Client: The target is a DUF1902 domain-containing protein from Eubacteriales: MTINNAVLKNCLKLSSKITVYVPATNGIDQAADNTEQVKKTAALLSELFGGATSTPALGYWMSPAAGLVAEATTVVFAYAADAALQEHVGRVVELCEELKREMGQEAIALEINGEMYFI

The starting antibody Fv, numbered sequentially along each chain, is: VH: QVQLVQSGAEVKKPGASVKVSCKASGYTFTDHFISWVRQAPGQGIEWMGWINPYNGKPNYAQKVQGRVTMTTDRSTSTAYMDLRSLRSDDTAVYYCARFFQSGFPPQFQKKRKTVWGQGTTVTVSS VL: DVVMTQSPLSLPVTLGQPASISCRSSQSVLEIGDNHRINWFQQRPGQSPRRLIYKASLRDSGVPDRFSGSGSGTDFTLKISRVEAEDVGFYYCMQRSKKPDTFGGGTKVEIK

Consultant: Every structure and binding change here is computed, not measured.

Client: Tell me plainly whether heavy F33H + heavy S102N + light Y54K helps or harms predicted binding. Heavy Phe33 rests on target Asn26, Ile28, Met103 and Gly104; the other two graze target Glu106 and Asp29, respectively.

Consultant: Harms, greatly, in the prediction. No reliable pose emerges, though losing phenylalanine's hydrophobic packing may contribute. The starting design remains our template.

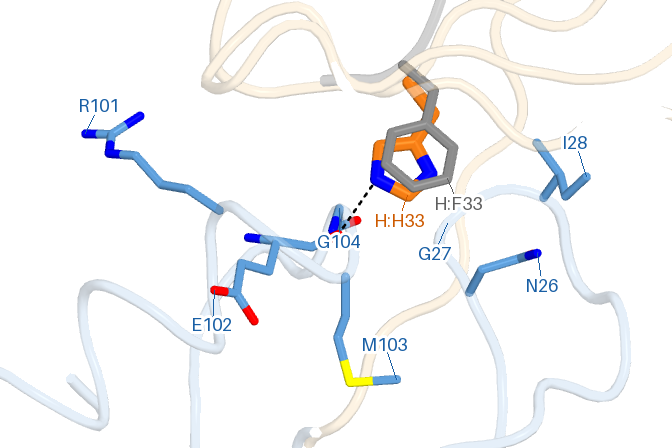
Heavy F33H, old side chain gray and new orange, with target residues including Ile28 and Met103 in blue. Throughout, dashed lines are the polar contacts of just the one model drawn; the text goes by what most predictions agree on, which may be fewer bonds.

Client: Heavy Trp50 contacts target Ile28 and hydrogen-bonds to Gln30, while heavy Thr30 and Gly103 only brush the target. Could heavy T30Y + W50H + G103V cost some grip?

Consultant: Yes, the predicted grip loosens. The pose is uncertain, but histidine may cover target Ile28 less well than tryptophan.

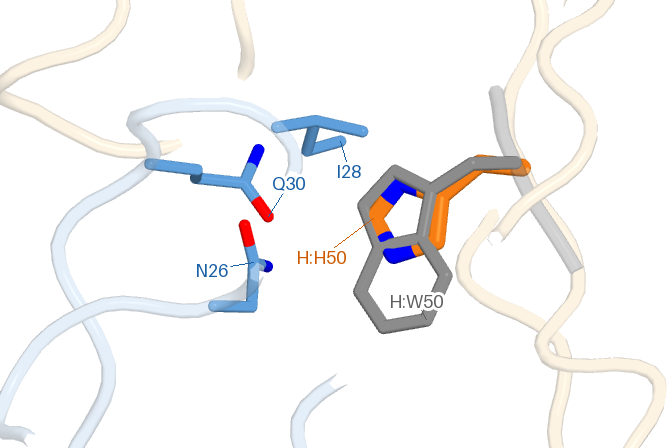
Heavy W50H beside target Asn26, Ile28 and Gln30.

Client: I'm planning light I32Q + N35D + R96Y. Light Ile32 touches target Leu58; light Asn35 and Arg96 hydrogen-bond to the target backbone at Ala70 and Ile28. What happens to binding?

Consultant: Predicted binding decreases sharply, without a dependable pose. Both backbone bonds may be at risk.

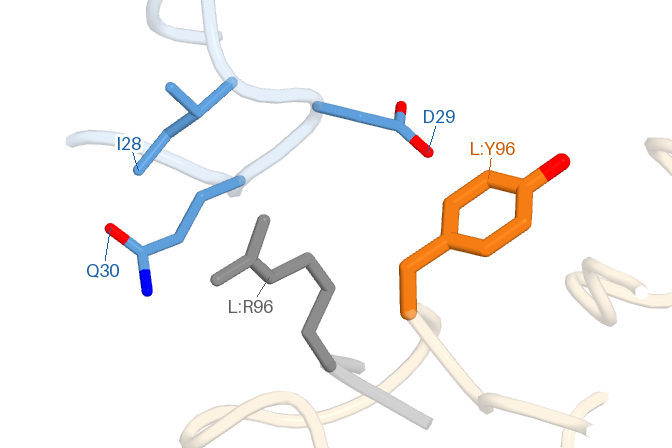
Light R96Y, overlaid on the earlier pose, near target Ile28, Asp29 and Gln30.

Client: Heavy Tyr54 lies against target helix residues Glu98, Arg101 and Glu102, and heavy Phe104 against target Ala107, Ile108, Ala109 and Phe118. Is heavy Y54K + F104L harmful or helpful?

Consultant: Very harmful, as modelled. The new contacts are unresolved; removing two aromatic rings plausibly sacrifices packing.

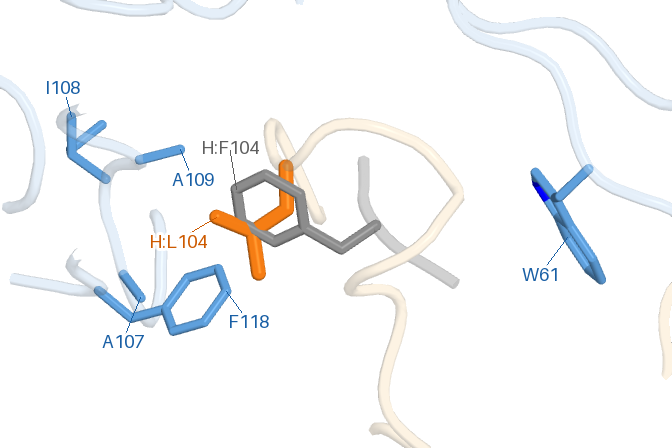
Heavy F104L near target Ala107, Ala109 and Phe118.

Client: Is heavy D31Q + heavy F104W + light I32S predicted to bind better or worse than the template? Heavy Asp31 forms a salt bridge with target Arg101; the others make the hydrophobic contacts already described.

Consultant: Better, by prediction, so this becomes the template. Heavy Trp104, in CDR-H3, occupies a different patch, target Tyr21, Gly59, Tyr60, Trp61 and Glu71, and its backbone hydrogen-bonds to that glutamate. Heavy Gln31 leans on target Arg101, and light Ser32 skims target Ala72. The larger ring probably suits its aromatic neighbours, though no mutation is isolated.

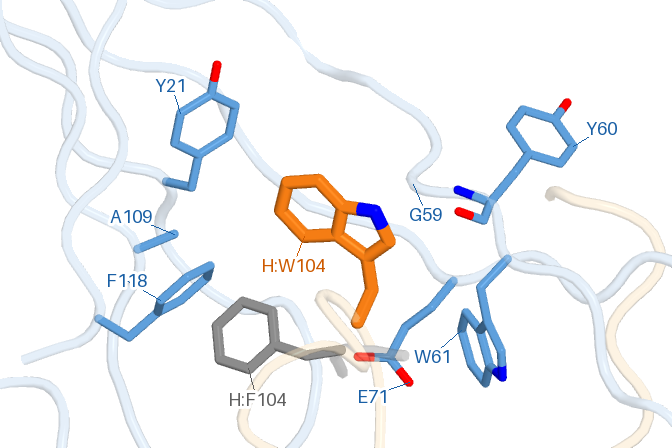
Heavy F104W with target Tyr21, Tyr60, Trp61 and Glu71.

Client: Light Arg96 hydrogen-bonds to target Ile28's backbone, and light Asp101 to target Gln30. Does light R96T + D101R help or harm?

Consultant: Harms, the model says. Light Thr96 bonds to target Asp29's backbone instead, and light Arg101 contacts target Ile28 and Gln30. Light Asn35 loses its bond to target Ala70, so the new contacts may not repay those lost.

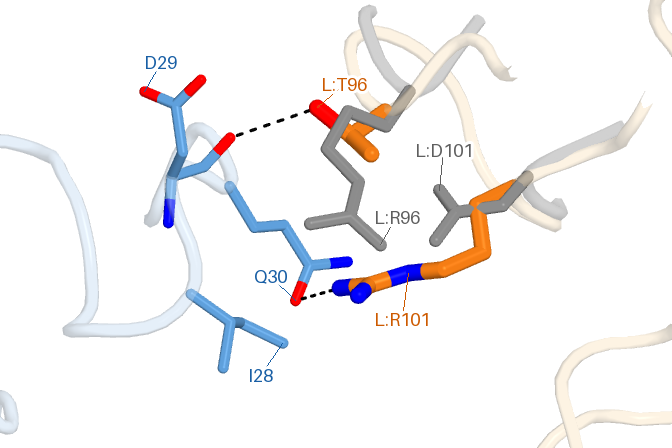
Light R96T + D101R beside target Ile28, Asp29 and Gln30.

Client: Could heavy F99R + Q101D + P105A weaken the modelled grip? In order, these CDR-H3 residues touch target Ile28, hydrogen-bond to the target backbone at Gly27 and Gly104, and meet target Ala109 and Phe118.

Consultant: Yes, the computed grip loosens greatly, with no trustworthy pose. New charges may be costly in these close-packed places.

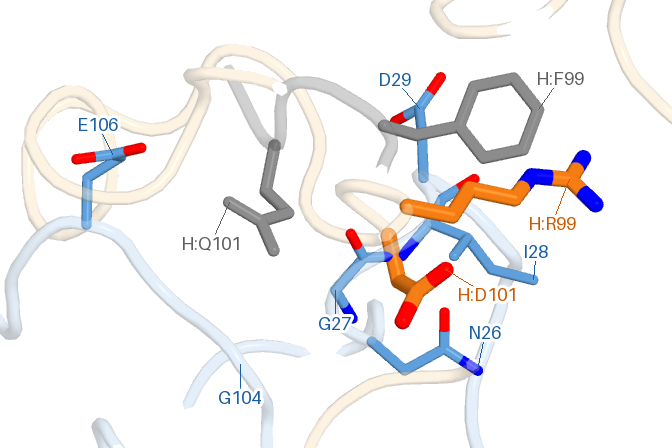
Heavy Q101D + F99R, overlaid on the earlier pose, near target Gly27, Ile28 and Gly104.

Client: What happens with heavy F33Y + light D101R? Heavy Phe33 sits against target residues including Ile28 and Met103, and light Asp101 bonds to target Gln30.

Consultant: Expected binding drops steeply. With no clear pose, I can't separate the added hydroxyl from the charge reversal.

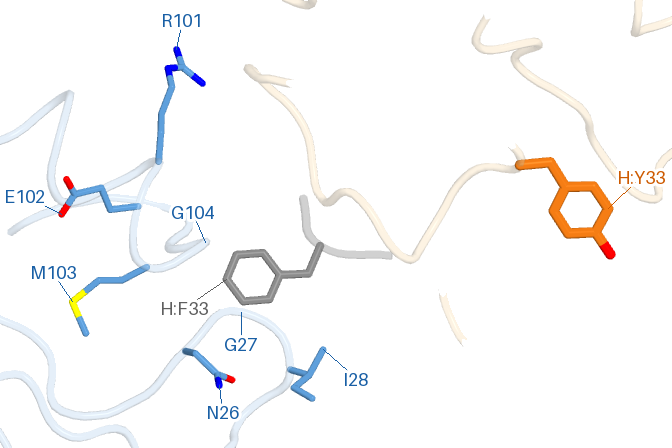
Heavy F33Y, overlaid on the earlier pose, near target Ile28 and Met103.

Client: Heavy Asn52 bonds to the target backbone at Arg101 and Glu102. Heavy Arg112 and light Arg37 form salt bridges with target Glu106 and Asp29. Is heavy N52R + heavy R112S + light R37Y harmful or helpful?

Consultant: Harmful, in the prediction. Light Tyr37 lies against target Thr25, Asp29, Gln30 and Ala31, but both new heavy residues make little contact, and heavy Phe33 and Trp50 leave target Ile28. Those losses probably outweigh a replacement salt bridge from light Arg51 to target Asp29.

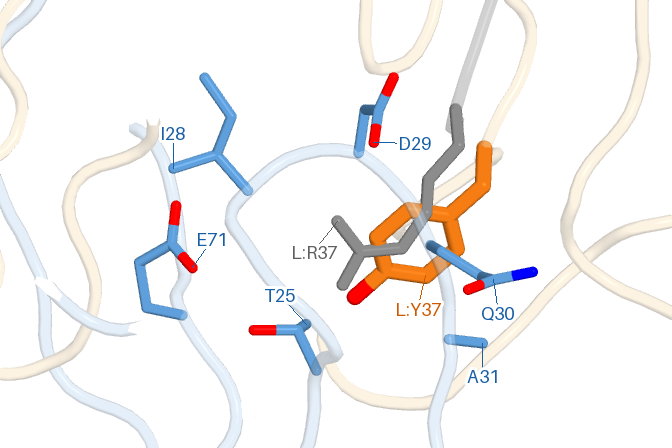
Light R37Y among target Thr25, Asp29, Gln30 and Ala31.

Client: Would heavy T30D + H32K + K110T be expected to bind better or worse? Heavy Thr30 has no lasting contact, while heavy His32 and Lys110 graze target Glu106.

Consultant: Better, as computed, and all three enter the template. Heavy Lys32, in CDR-H1, forms a salt bridge with target Glu106, heavy Asp30 just reaches target Arg101, and heavy Thr110 has no steady partner. Charge pairing is a likely reason, though the mutations arrive together.

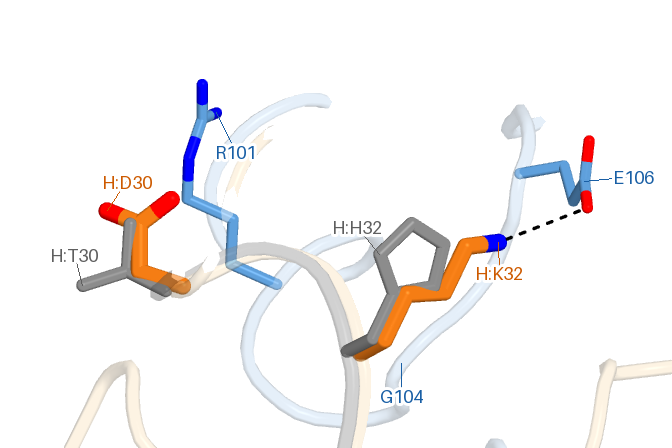
Heavy H32K + T30D with target Arg101, Gly104 and Glu106.

Client: Heavy Phe100 brushes target Gly27, Ile28 and Asp29; light Asp101 still bonds to target Gln30. Tell me whether heavy F100V + light D101R helps or harms.

Consultant: Harms severely, by prediction, leaving no credible pose. Light D101R recurs in variants predicted to be weaker, which makes it suspect without isolating it.

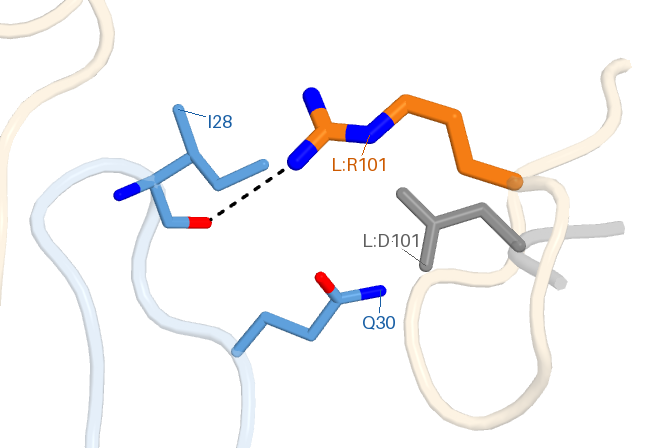
Light D101R near target Ile28 and Gln30.

Client: Could heavy F33Y + S102P cost some grip? Heavy Phe33 covers target Ile28 and Met103, and heavy Ser102 now hydrogen-bonds to target Asp29.

Consultant: Yes, the modelled grip loosens. Heavy Tyr33 keeps the packing and adds a bond to target Glu102's backbone, but heavy Pro102 loses contact. Proline's missing hydroxyl or rigidity may be responsible, although both variants with this tyrosine fare worse.

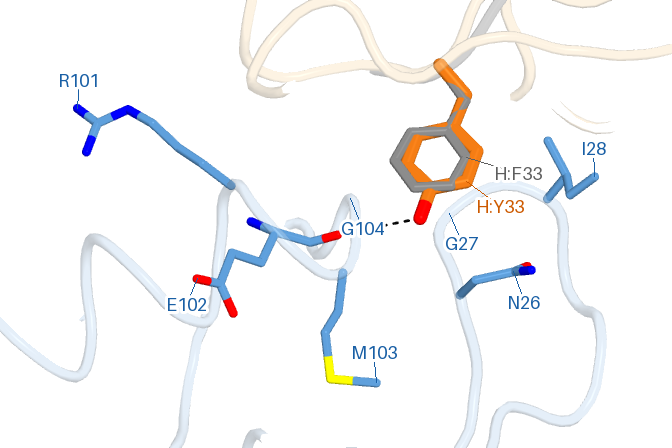
Heavy F33Y with target Ile28, Glu102 and Met103.

Client: I'm planning heavy F99R + heavy P105A + light L58I, at positions touching target Ile28, Phe118 and Val69, respectively. What happens to binding?

Consultant: Predicted binding falls sharply, and the pose is unsettled. Both heavy mutations also appear in an earlier large loss, suggesting that at least one removes useful nonpolar contact.

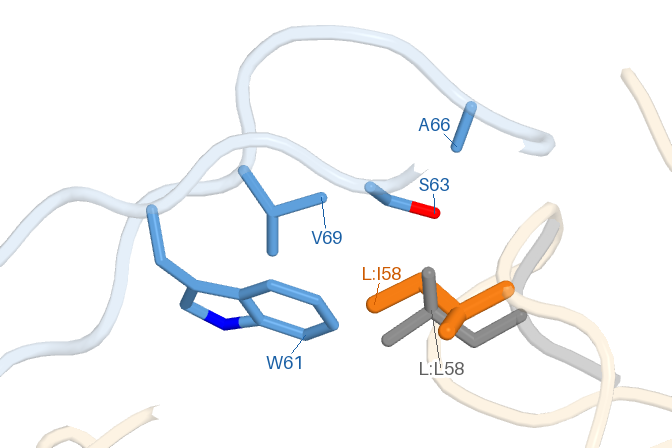
Light L58I near target Trp61, Ala66 and Val69.

Client: Is heavy P105A + light Y54W + light D101R harmful or helpful? The proline meets target Phe118, the framework tyrosine skims target Asp29, and the aspartate bonds to target Gln30.

Consultant: Very harmful, the model suggests. There is no firm pose to explain it, and two recurring suspects obscure the tryptophan's effect.

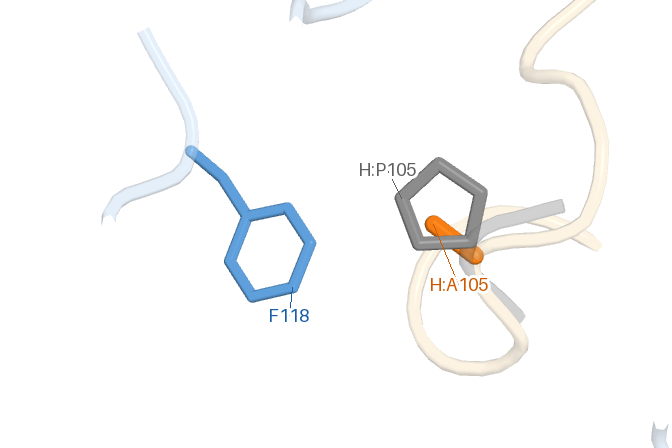
Heavy P105A beside target Phe118.

Client: Heavy Gly103 grazes target Trp61 and Glu71, heavy Pro106 rests on target Trp61, and light Leu58 on target Val69. Is heavy G103R + heavy P106F + light L58V predicted to bind better or worse?

Consultant: Worse than the template, in the prediction. Heavy Arg103 bonds to target Gln105, heavy Phe106 covers the patch around target Phe118, and light Val58 meets target Trp61. However, heavy Trp104 loses target Trp61, so the added bulk may disturb the loop's fit.

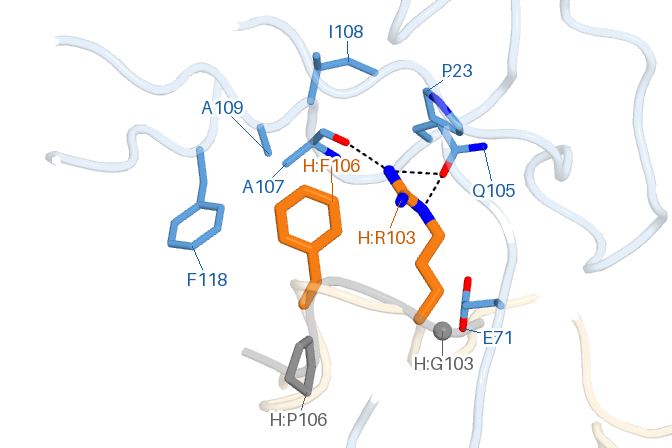
Heavy G103R + P106F with target Pro23, Gln105, Ala109 and Phe118.

Client: Does heavy F100V + light G33D help or harm? Heavy Phe100 only brushes target Gly27 through Asp29, and light Gly33 target Leu58 and Ala70.

Consultant: Helps, in the prediction, and both join the template. Heavy Val100 settles against target Glu106, as does heavy Thr110, while light Asp33 stays peripheral. Heavy Trp104 gains a backbone bond to target Glu71, though light Asp101 loses its bond to target Gln30. The smaller valine may let CDR-H3 seat better, but either mutation could contribute.

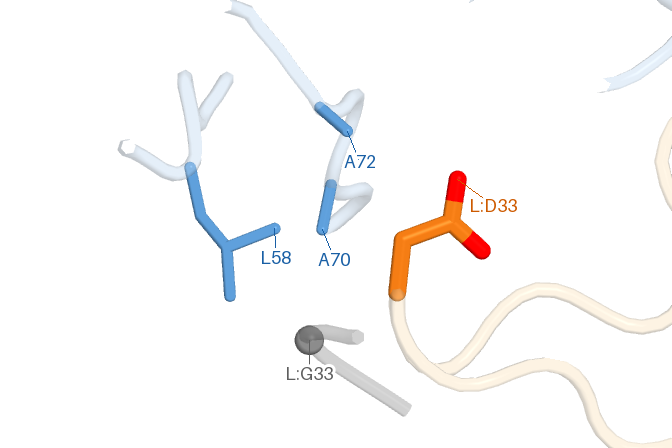
Light G33D near target Leu58, Ala70 and Ala72.

Client: Could light D33V + Y54W cost some grip? Light Asp33 skims target Leu58, Ala70 and Ala72, and light Tyr54 hardly reaches target Asp29.

Consultant: No, the expected grip stays about the same, and the template stands. Light Val33 presses on target Leu58 and light Trp54 on target Asp29, apparently without net benefit.

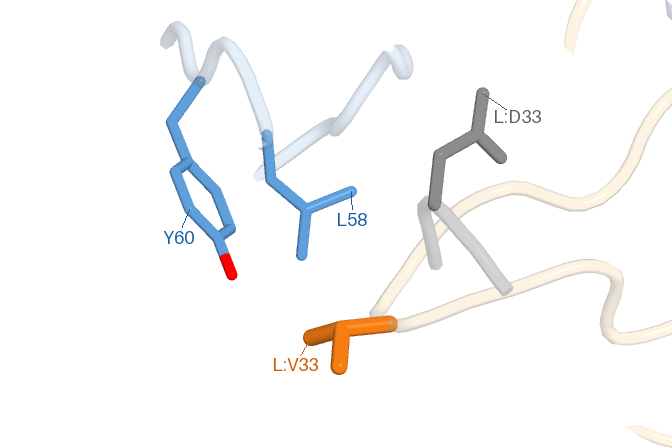
Light D33V near target Leu58 and Tyr60, with the old binder overlaid on the new pose.

Client: Which design comes out best?

Consultant: The one carrying heavy T30D + D31Q + H32K + F100V + F104W + K110T and light I32S + G33D: VH: QVQLVQSGAEVKKPGASVKVSCKASGYTFDQKFISWVRQAPGQGIEWMGWINPYNGKPNYAQKVQGRVTMTTDRSTSTAYMDLRSLRSDDTAVYYCARFVQSGWPPQFQTKRKTVWGQGTTVTVSS VL: DVVMTQSPLSLPVTLGQPASISCRSSQSVLESDDNHRINWFQQRPGQSPRRLIYKASLRDSGVPDRFSGSGSGTDFTLKISRVEAEDVGFYYCMQRSKKPDTFGGGTKVEIK

It is predicted to bind far better than the start, with moderate confidence in its interface.

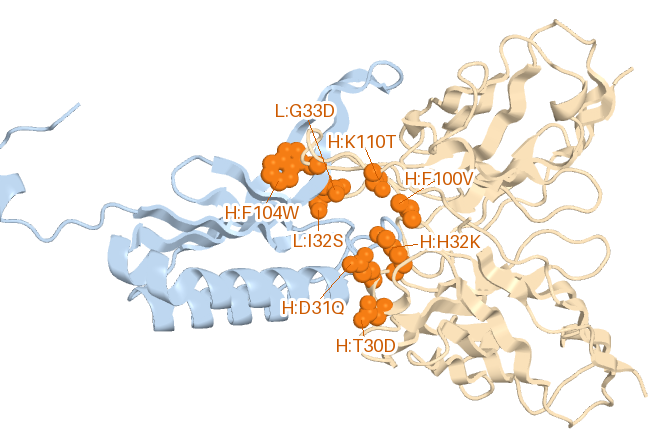
The final complex, target pale blue and binder pale orange, with side chains that differ from the start as orange spheres.

Client: What does this target want from a binder?

Consultant: The predictions favor tryptophan at heavy 104 against the target strand around Trp61, with prolines at heavy 105 and 106. They favor aromatic heavy Phe33, Trp50 and Phe99 around target Ile28, and heavy Tyr54 along the target helix.

They also favor complementary charges: heavy Lys32 and Arg112 for target Glu106, heavy Asp30 for target Arg101, and light Arg37 and Lys55 for target Asp29. Heavy Asn52 and Gln101 and light Asn35 and Arg96 supply hydrogen bonds to the target backbone.

Because the mutations come in groups, individual lessons remain inferences. Still, the predictions discourage making those aromatic contacts smaller or charged, crowding heavy 103 and 106, placing arginine at light 101, and trading backbone hydrogen bonds for extra packing.